Side-chain replacements in an antibody Fv against HesB

The target was the Fe-S cluster assembly protein HesB from Actinomycetes, or possibly one domain of it: MLQLTENATTIVRSISEQSQGAGLRLASNAEPDGALSAALVPTAEAEDQVIEQEGARVFLDQGAAAELDDKILDAGMDASGNVQFGISQQG

The starting Fv was: VH: EVQLVQSGAEVKKPGESLKISCKGSGYPSNVYKIGWVRQMPGKGLEWMGDIALIYSKTYYSEKFKVQVTISADKSISTAYLQWSSLKASDTAMYYCARSDQLTNTGYEYWGQGTLVTVSS VL: DIVMTQTPLSLSVTPGQPASISCRSSQSLVDSNGNTKLHWYLQKPGQSPQLLIYEASNRYEGVPDRFSGSGSGTDFTLKISRVEAEDVGVYYCMQMLQLPHTFGQGTKVEIK

The two are predicted to dock like this:
Amino acid sequence: MLQLTENATTIVRSISEQSQGAGLRLASNAEPDGALSAALVPTAEAEDQVIEQEGARVFLDQGAAAELDDKILDAGMDASGNVQFGISQQG
Amino acid sequence: EVQLVQSGAEVKKPGESLKISCKGSGYPSNVYKIGWVRQMPGKGLEWMGDIALIYSKTYYSEKFKVQVTISADKSISTAYLQWSSLKASDTAMYYCARSDQLTNTGYEYWGQGTLVTVSS
Amino acid sequence: DIVMTQTPLSLSVTPGQPASISCRSSQSLVDSNGNTKLHWYLQKPGQSPQLLIYEASNRYEGVPDRFSGSGSGTDFTLKISRVEAEDVGVYYCMQMLQLPHTFGQGTKVEIK
Repeated sequence: MLQLTENATTIVRSISEQSQGAGLRLASNAEPDGALSAALVPTAEAEDQVIEQEGARVFLDQGAAAELDDKILDAGMDASGNVQFGISQQG
Repeated sequence: EVQLVQSGAEVKKPGESLKISCKGSGYPSNVYKIGWVRQMPGKGLEWMGDIALIYSKTYYSEKFKVQVTISADKSISTAYLQWSSLKASDTAMYYCARSDQLTNTGYEYWGQGTLVTVSS
Repeated sequence: DIVMTQTPLSLSVTPGQPASISCRSSQSLVDSNGNTKLHWYLQKPGQSPQLLIYEASNRYEGVPDRFSGSGSGTDFTLKISRVEAEDVGVYYCMQMLQLPHTFGQGTKVEIK
């Protein structure tokens, strides 16, 4: 199951606090090259895996759920103050 | 609708302190930064700095880093620009503007501006 | 610092005629994801700036389709296919690739 760092939890919780059901959606199979896409969504789609950690909601489509099962979602800010998400391996 | 409302015009003397504000409303998310942009009379736009509210981190143009302090109160969605000692050369229009930290597509929303006049 | 150079600095246009504004950066504005961090703003007389074009070529919501942006790397162009009275003001290009963020000098567009 995908885990979130404290930094990722903080950012995604801020998104989730905007409205009930809102969260960050990660999807793997919508892109031409199989890359993960990320979007802010008002609710999960029907077959999404839902990960909830300390008020942060992350939604994964079936492909992303399989690909990220052993991963960590991290977040931070680049030198210009924009949010960047990163994926790493669970220990 | 997203709005940024700035505090009113100020007339000050050299050496006085000043803190102007930029209050936001109608945001679809809390993941944004507020920038401050100076426009001296008859001149172009100059970026002064940004504050990213989610972590309260500030970014300054080196030109302004010593001259101003950028801060925010996240609980009331308000950013501030502050001088400890104004100079006549600080006479300008000051805009705040909002940029989404996730999409990073420029400053999408701008305040109405705060005119600061510093004269002896 | 990335220097942004606009030409011309002033433009007088007959209503209904096209206008073209050039912006050149001192280095490439393409980020590591392939996105071009060049934005265009219009400041109408007595008003705040407003976003017109983001990432070189994308019109912001509500911007009329007579505005278009193009260019790559270091050379960028804003075009107005048919200038209207409401298009009067100062146009700025801005890079947001790196700190400090920098604006061009502005191009004043007037109706003659």

Binder residues carry VH or VL and are numbered sequentially along each chain, while residues without a prefix belong to HesB. All structures and binding outcomes here were computed, with nothing measured.

The site joined a helix, running from N7 to Q18, to strands bearing L40, M77, V83 and F85 and a turn around S80. In the starting model, CDR-H1 reached Q18, CDR-H2 lay across T10, I11 and M77, and CDR-H3 made a backbone hydrogen bond with V83. Both chains met at the turn. Each round was built on and compared with the best design so far, called the reference.

1. VH P28->N + VL Q98->W replaced residues that grazed Q18 and S80, respectively. Predicted affinity hardly moved, and the starting Fv remained the reference. VH N28 and VH S29 settled against Q18 and the VL L97 backbone hydrogen-bonded to S80, while VL W98 found no lasting partner. These peripheral gains apparently added little.

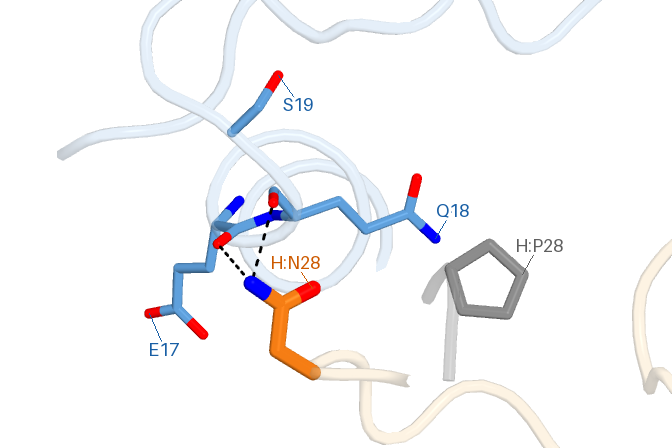
VH P28->N is shown with the old side chain in gray, overlaid on the new pose, the new one in orange, and target E17, Q18 and S19 in blue. Here and below, any dashes link polar atoms that lie close in one sampled model; the description keeps to bonds found in a majority of the models.

2. VH Y55->I + VH Q101->Y altered two loops. The tyrosine had covered T10, I11 and M77 and hydrogen-bonded to the N7 backbone, and the glutamine had bonded to the backbones of G81 and V83. The variant scored far below the reference. It could not be placed reliably, so I can only suspect the loss of aromatic cover, of the glutamine's polar contact, or of both.

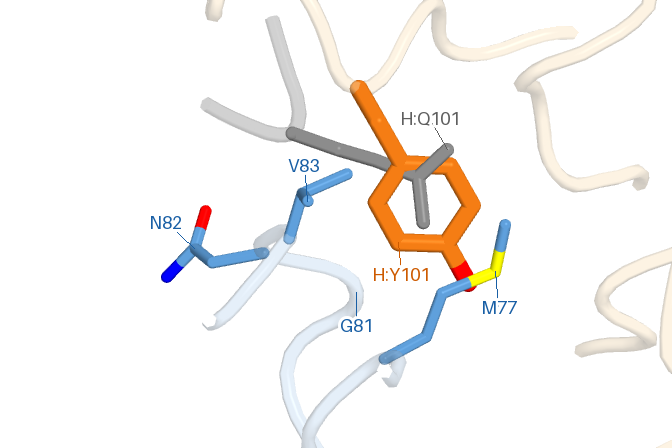
VH Q101->Y appears beside target M77, G81, N82 and V83.

3. VH I54->N + VH Y55->N put amides in place of two residues lying on T10 and I11, the second also reaching N7 and M77. Predicted affinity fell sharply. No dependable pose emerged, but small polar groups would plausibly be poor partners for the hydrophobic surface of I11 and M77.

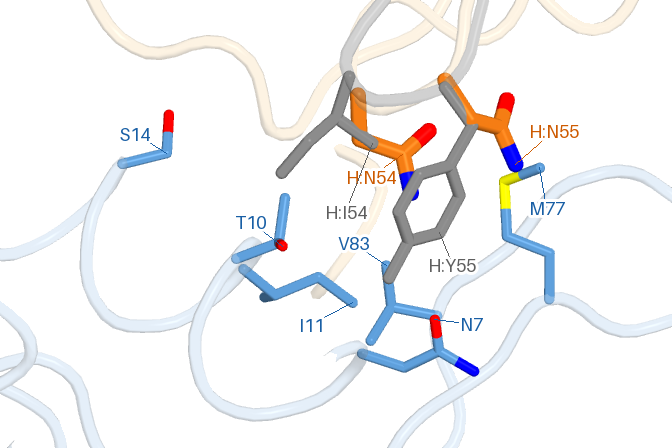
VH I54->N + VH Y55->N is overlaid on the earlier pose near target N7, T10, I11 and M77.

4. VH D50->N + VH Y59->N removed a charge that brushed S80 and a ring resting on A79, S80 and G81. The modelled interaction got much weaker, and its geometry became uncertain. A flat ring suits the exposed backbone of a glycine-containing turn, so its loss may have mattered, although the charge change was not tested separately.

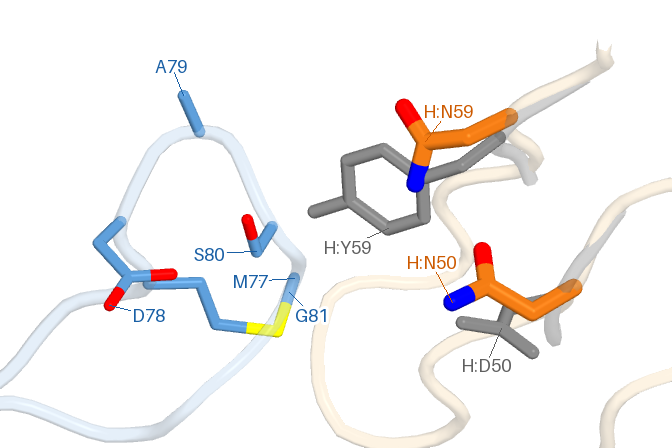
VH D50->N + VH Y59->N is superimposed on the earlier pose beside target A79, S80 and G81.

5. In VH S29->N + VH K33->H + VH Y59->S, the serine being replaced had skimmed Q18 and L40, the lysine had hydrogen-bonded to N82 and the S80 backbone, and the tyrosine had covered the turn. The set was predicted to diminish binding and gave no trustworthy pose. Histidine may have been too short to make the lysine's bonds, and the ring was missing again.

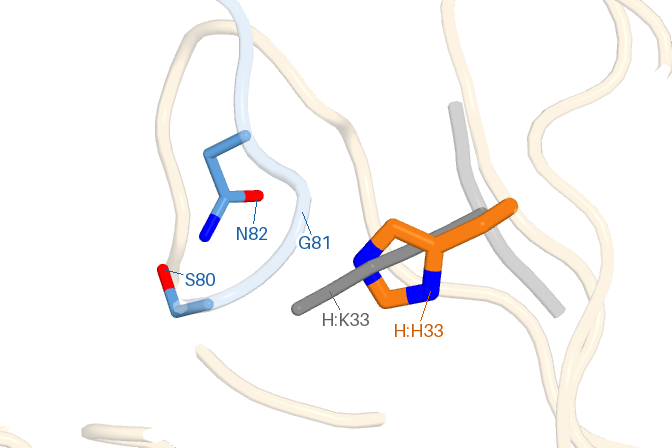
VH K33->H is drawn with target S80, G81 and N82.

6. VH P28->L + VH V31->A + VH L102->I reshaped three nonpolar residues. The proline had grazed Q18, the valine had lightly met I11, S14, I15 and V83, and the leucine had sat on L40, V83 and F85. Predicted affinity rose, and this became the reference. VH I102 added I15 and A38 to the leucine's partners, VH A31 nestled against L40, and VH L28 still only grazed Q18. VH I54 gained M77, while VH Q101 lost its packing against V83. A better fit to the hydrophobic patch seems likely, though no single replacement can take the credit.

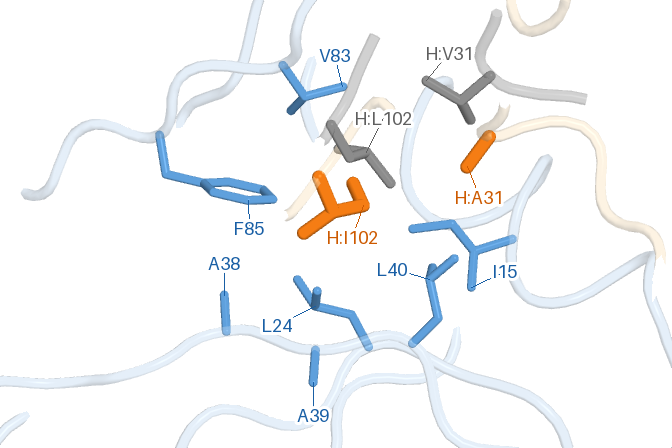
VH V31->A + VH L102->I is shown among target I15, A38, L40, V83 and F85.

7. VH N30->H + VH Y59->F exchanged an asparagine, by now touching S14 and bonded to E17, and took the hydroxyl off the ring over A79, S80 and G81. The variant scored about level with the reference and was not kept. VH H30 lay against Q18 and bonded to it through its own backbone, and VH F59 retained S80 and G81. This suggested that the ring mattered more than its hydroxyl.

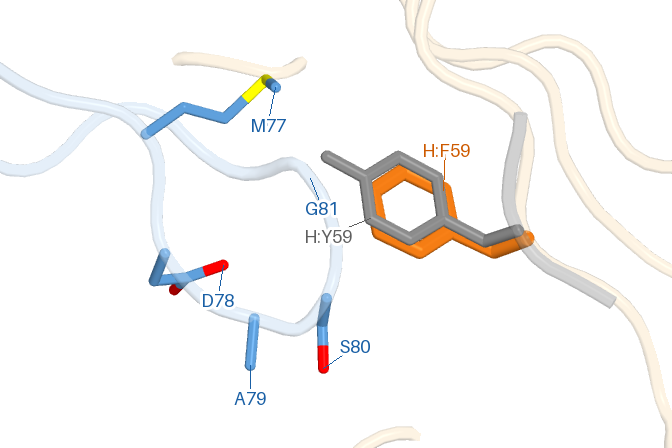
VH Y59->F appears alongside target M77 through G81.

8. VH D100->Y + VH I102->V + VL L97->S shortened the isoleucine in the patch around L40 and V83 and changed two marginal contacts, the aspartate's with L40 and N82 and the leucine's with S80. Predicted affinity fell steeply, leaving no clear binding mode. Valine may have underfilled the patch, but either accompanying replacement could also have disturbed the loops.

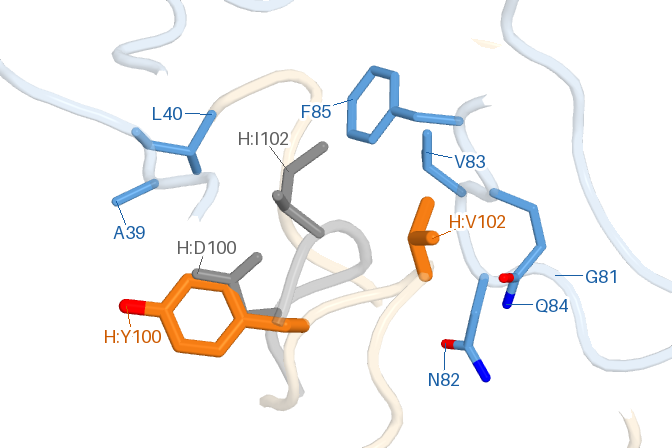
VH D100->Y + VH I102->V is laid over the earlier pose near target L40, N82, V83 and F85.

9. VH S29->Y + VH A52->W enlarged a serine hydrogen-bonded to Q18 and an alanine just within reach of M77 and G81. The modelled interaction got weaker. VH W52 leaned on M77, but VH Y29 lacked the hydrogen bond. Despite gains in CDR-H1, packing was lost between VH K33 and G81, VH Y59 and S80, and VH I102 and I15. The indole may have wedged its neighbours away from the turn.

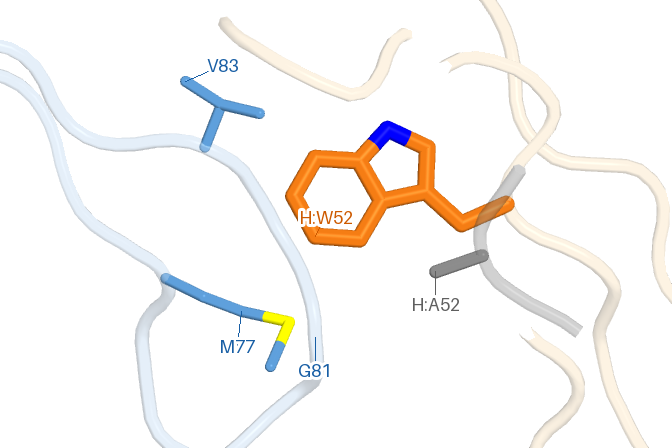
VH A52->W is drawn beside target M77, G81 and V83.

10. VH L28->V + VH Y59->R changed a glancing contact with Q18 and the ring on A79, S80 and G81. This pair scored far below the reference and could not be positioned with confidence. A flexible, charged arginine was probably a poor substitute for the aromatic face.

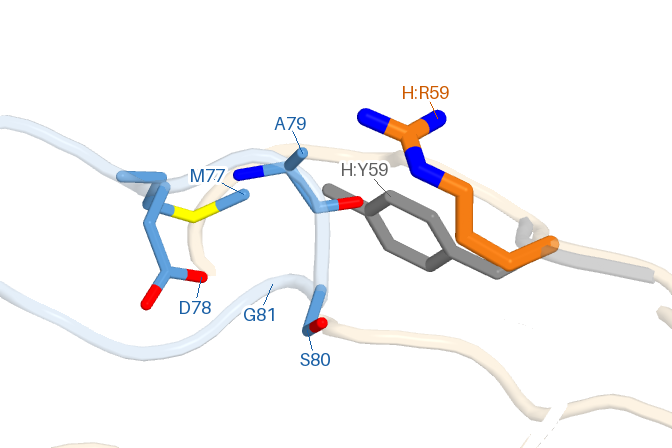
VH Y59->R is overlaid on the earlier pose with target M77 through G81.

11. VH S29->Y + VH A31->L + VL L99->K replaced residues contacting Q18, L40 and S80, in that order. The combination was predicted to diminish binding greatly. Without a reliable pose, crowding near L40 and the cost of burying a charge beside S80 remained only possibilities.

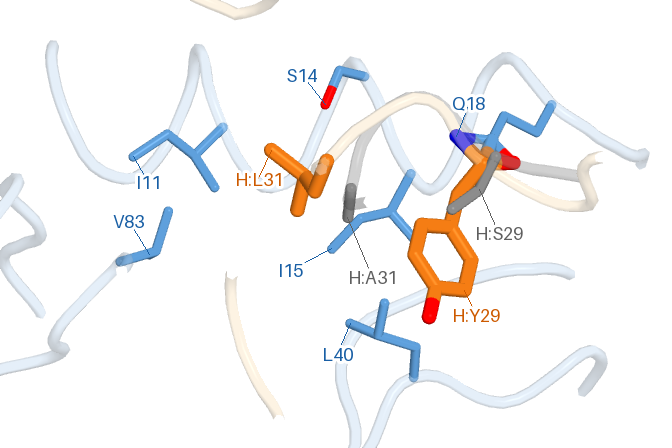
VH S29->Y + VH A31->L appears with target I15, Q18, L40 and V83.

12. VH K57->E + VL H101->Y reversed a charge at the edge of M77 and enlarged a ring that brushed S80. The modelled interaction got stronger, and both replacements were carried forward. VH E57 made no persistent contact, and VL Y101 only skimmed S80 and N82. Farther away, VH L28 gained V41 and P42 and VH N30 gained Q18, while VH K33 lost G81 and VH I54 lost M77. The local contacts did not explain the gain, which may have been indirect.

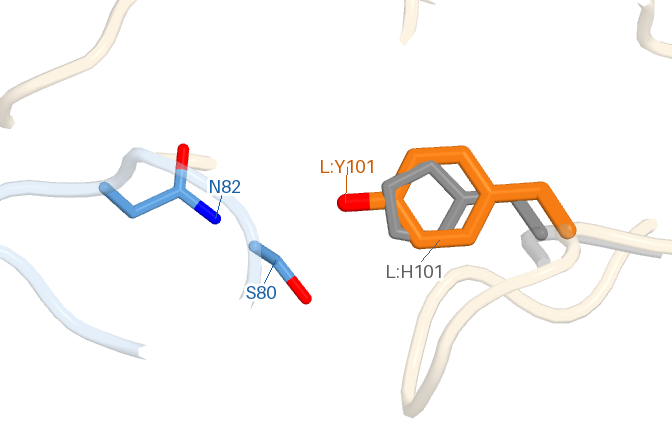
VL H101->Y is shown next to target S80 and N82.

13. VH S29->F + VL N35->K replaced a serine then lying against I15 and an asparagine with no stable target partner. Predicted affinity rose, making this the reference. VH F29 merely brushed Q18, and VL K35 stayed unengaged. However, VH L28 traded L40 for A22, the VH N30 backbone bonded to Q18, and VH A31 met L40, although VH I102 let go of I15. CDR-H1 may have seated better as a whole.

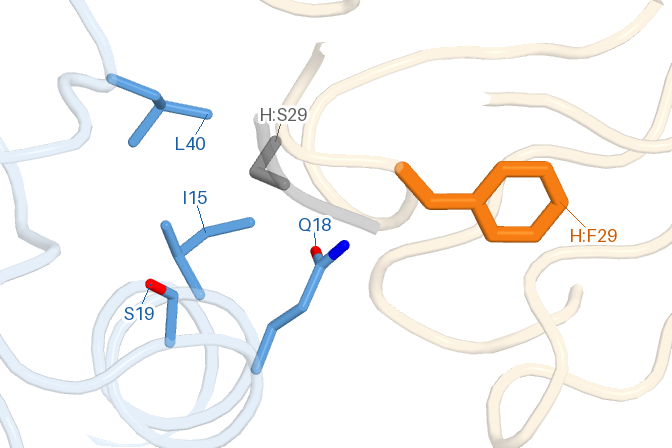
VH S29->F is drawn among target I15, Q18, S19 and L40.

14. VH E57->F + VH Y59->A added a ring at a position without lasting contact and removed the one on S80 and G81. The result scored below the reference. VH F57 took over those two residues and reached M77, while VH A59 disengaged. Meanwhile VH Y55 lost T10, VH Q101 its bond to G81, and VH I102 its hold on V83. Covering the turn from another position apparently did not preserve the surrounding fit.

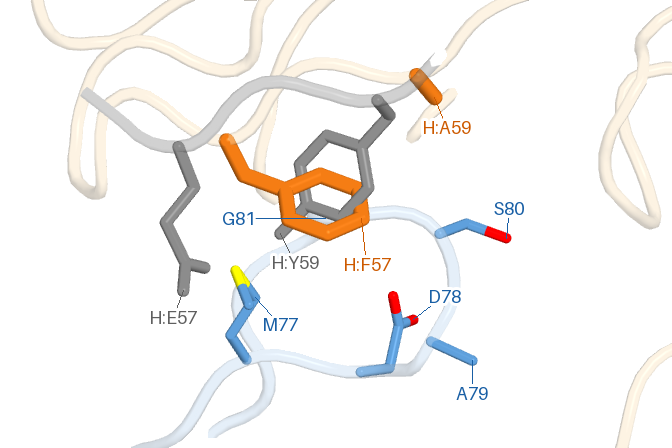
VH E57->F + VH Y59->A appears beside target M77, S80 and G81.

15. VH L53->Y + VH Y55->W changed a leucine with no regular target contact and the tyrosine on T10, I11 and M77. Predicted affinity fell a long way. VH Y53 remained off the target, while VH W55 kept I11 and M77 but left T10 for G81 and V83. The indole may have intruded on CDR-H3, since VH Q101 lost its G81 bond and VH I102 lost V83.

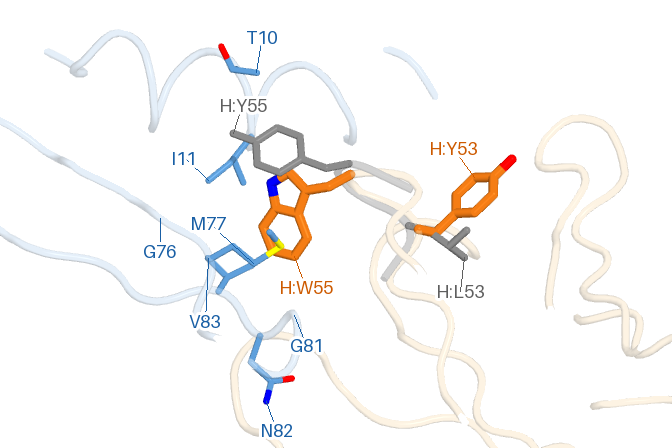
VH L53->Y + VH Y55->W is shown with target T10, I11, M77, G81 and V83.

16. VH A31->I + VH I54->L + VL Y101->S altered contacts with L40, with I11 and, faintly, with S80 and N82. The modelled interaction got weaker. VH I31 touched Q18 as well as L40, VH L54 moved to S14, and VL S101 made no lasting contact. VH Y55 and VH Y59 gained hydrogen bonds, but VH N30 lost its bond to Q18 and VH L28 lost A22. The new polar contacts perhaps could not repay the disturbed fit along the helix.

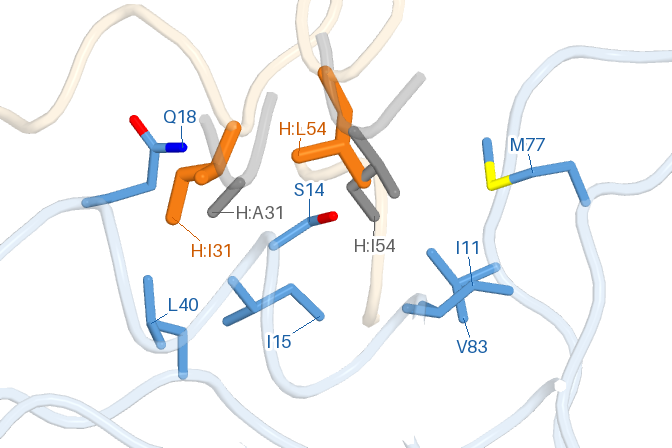
VH A31->I + VH I54->L is drawn near target I11, S14, Q18 and L40.

The best design came from round 13 and carried VH P28->L + VH S29->F + VH V31->A + VH K57->E + VH L102->I + VL N35->K + VL H101->Y. It scored far above the starting Fv, with moderate confidence in its predicted interface.

Its sequence was: VH: EVQLVQSGAEVKKPGESLKISCKGSGYLFNAYKIGWVRQMPGKGLEWMGDIALIYSETYYSEKFKVQVTISADKSISTAYLQWSSLKASDTAMYYCARSDQITNTGYEYWGQGTLVTVSS VL: DIVMTQTPLSLSVTPGQPASISCRSSQSLVDSNGKTKLHWYLQKPGQSPQLLIYEASNRYEGVPDRFSGSGSGTDFTLKISRVEAEDVGVYYCMQMLQLPYTFGQGTKVEIK

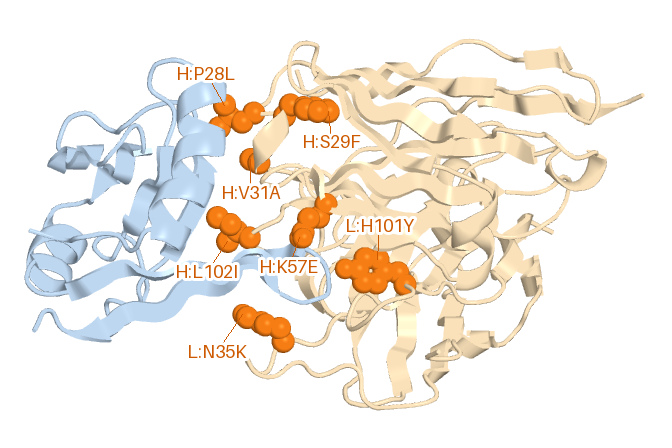
The final complex shows HesB in pale blue and the Fv in pale orange, with side chains that differ from the start as orange spheres.

For this target, the predictions favored closely fitted hydrophobic side chains: VH I102 against A38, A39, L40, V83 and F85, a small VH A31 beside L40, VH I54 on I11, and VH Y55 across T10, I11 and M77. At the rim, VH L28 reached A22, V41 and P42. Around the turn they favored an aromatic ring at VH position 59, a nonpolar VL L99 against S80, and hydrogen bonds from VH K33 and VH Q101.

The predictions argued against small polar residues over I11 and M77, removal of the ring at VH position 59, larger aliphatic residues at VH position 31, and tryptophan at VH positions 52 or 55. Every round combined replacements, so these preferences remain inferences. In general, new contacts were not enough to raise predicted affinity when they came at the expense of the fit around I11, V83 and the turn.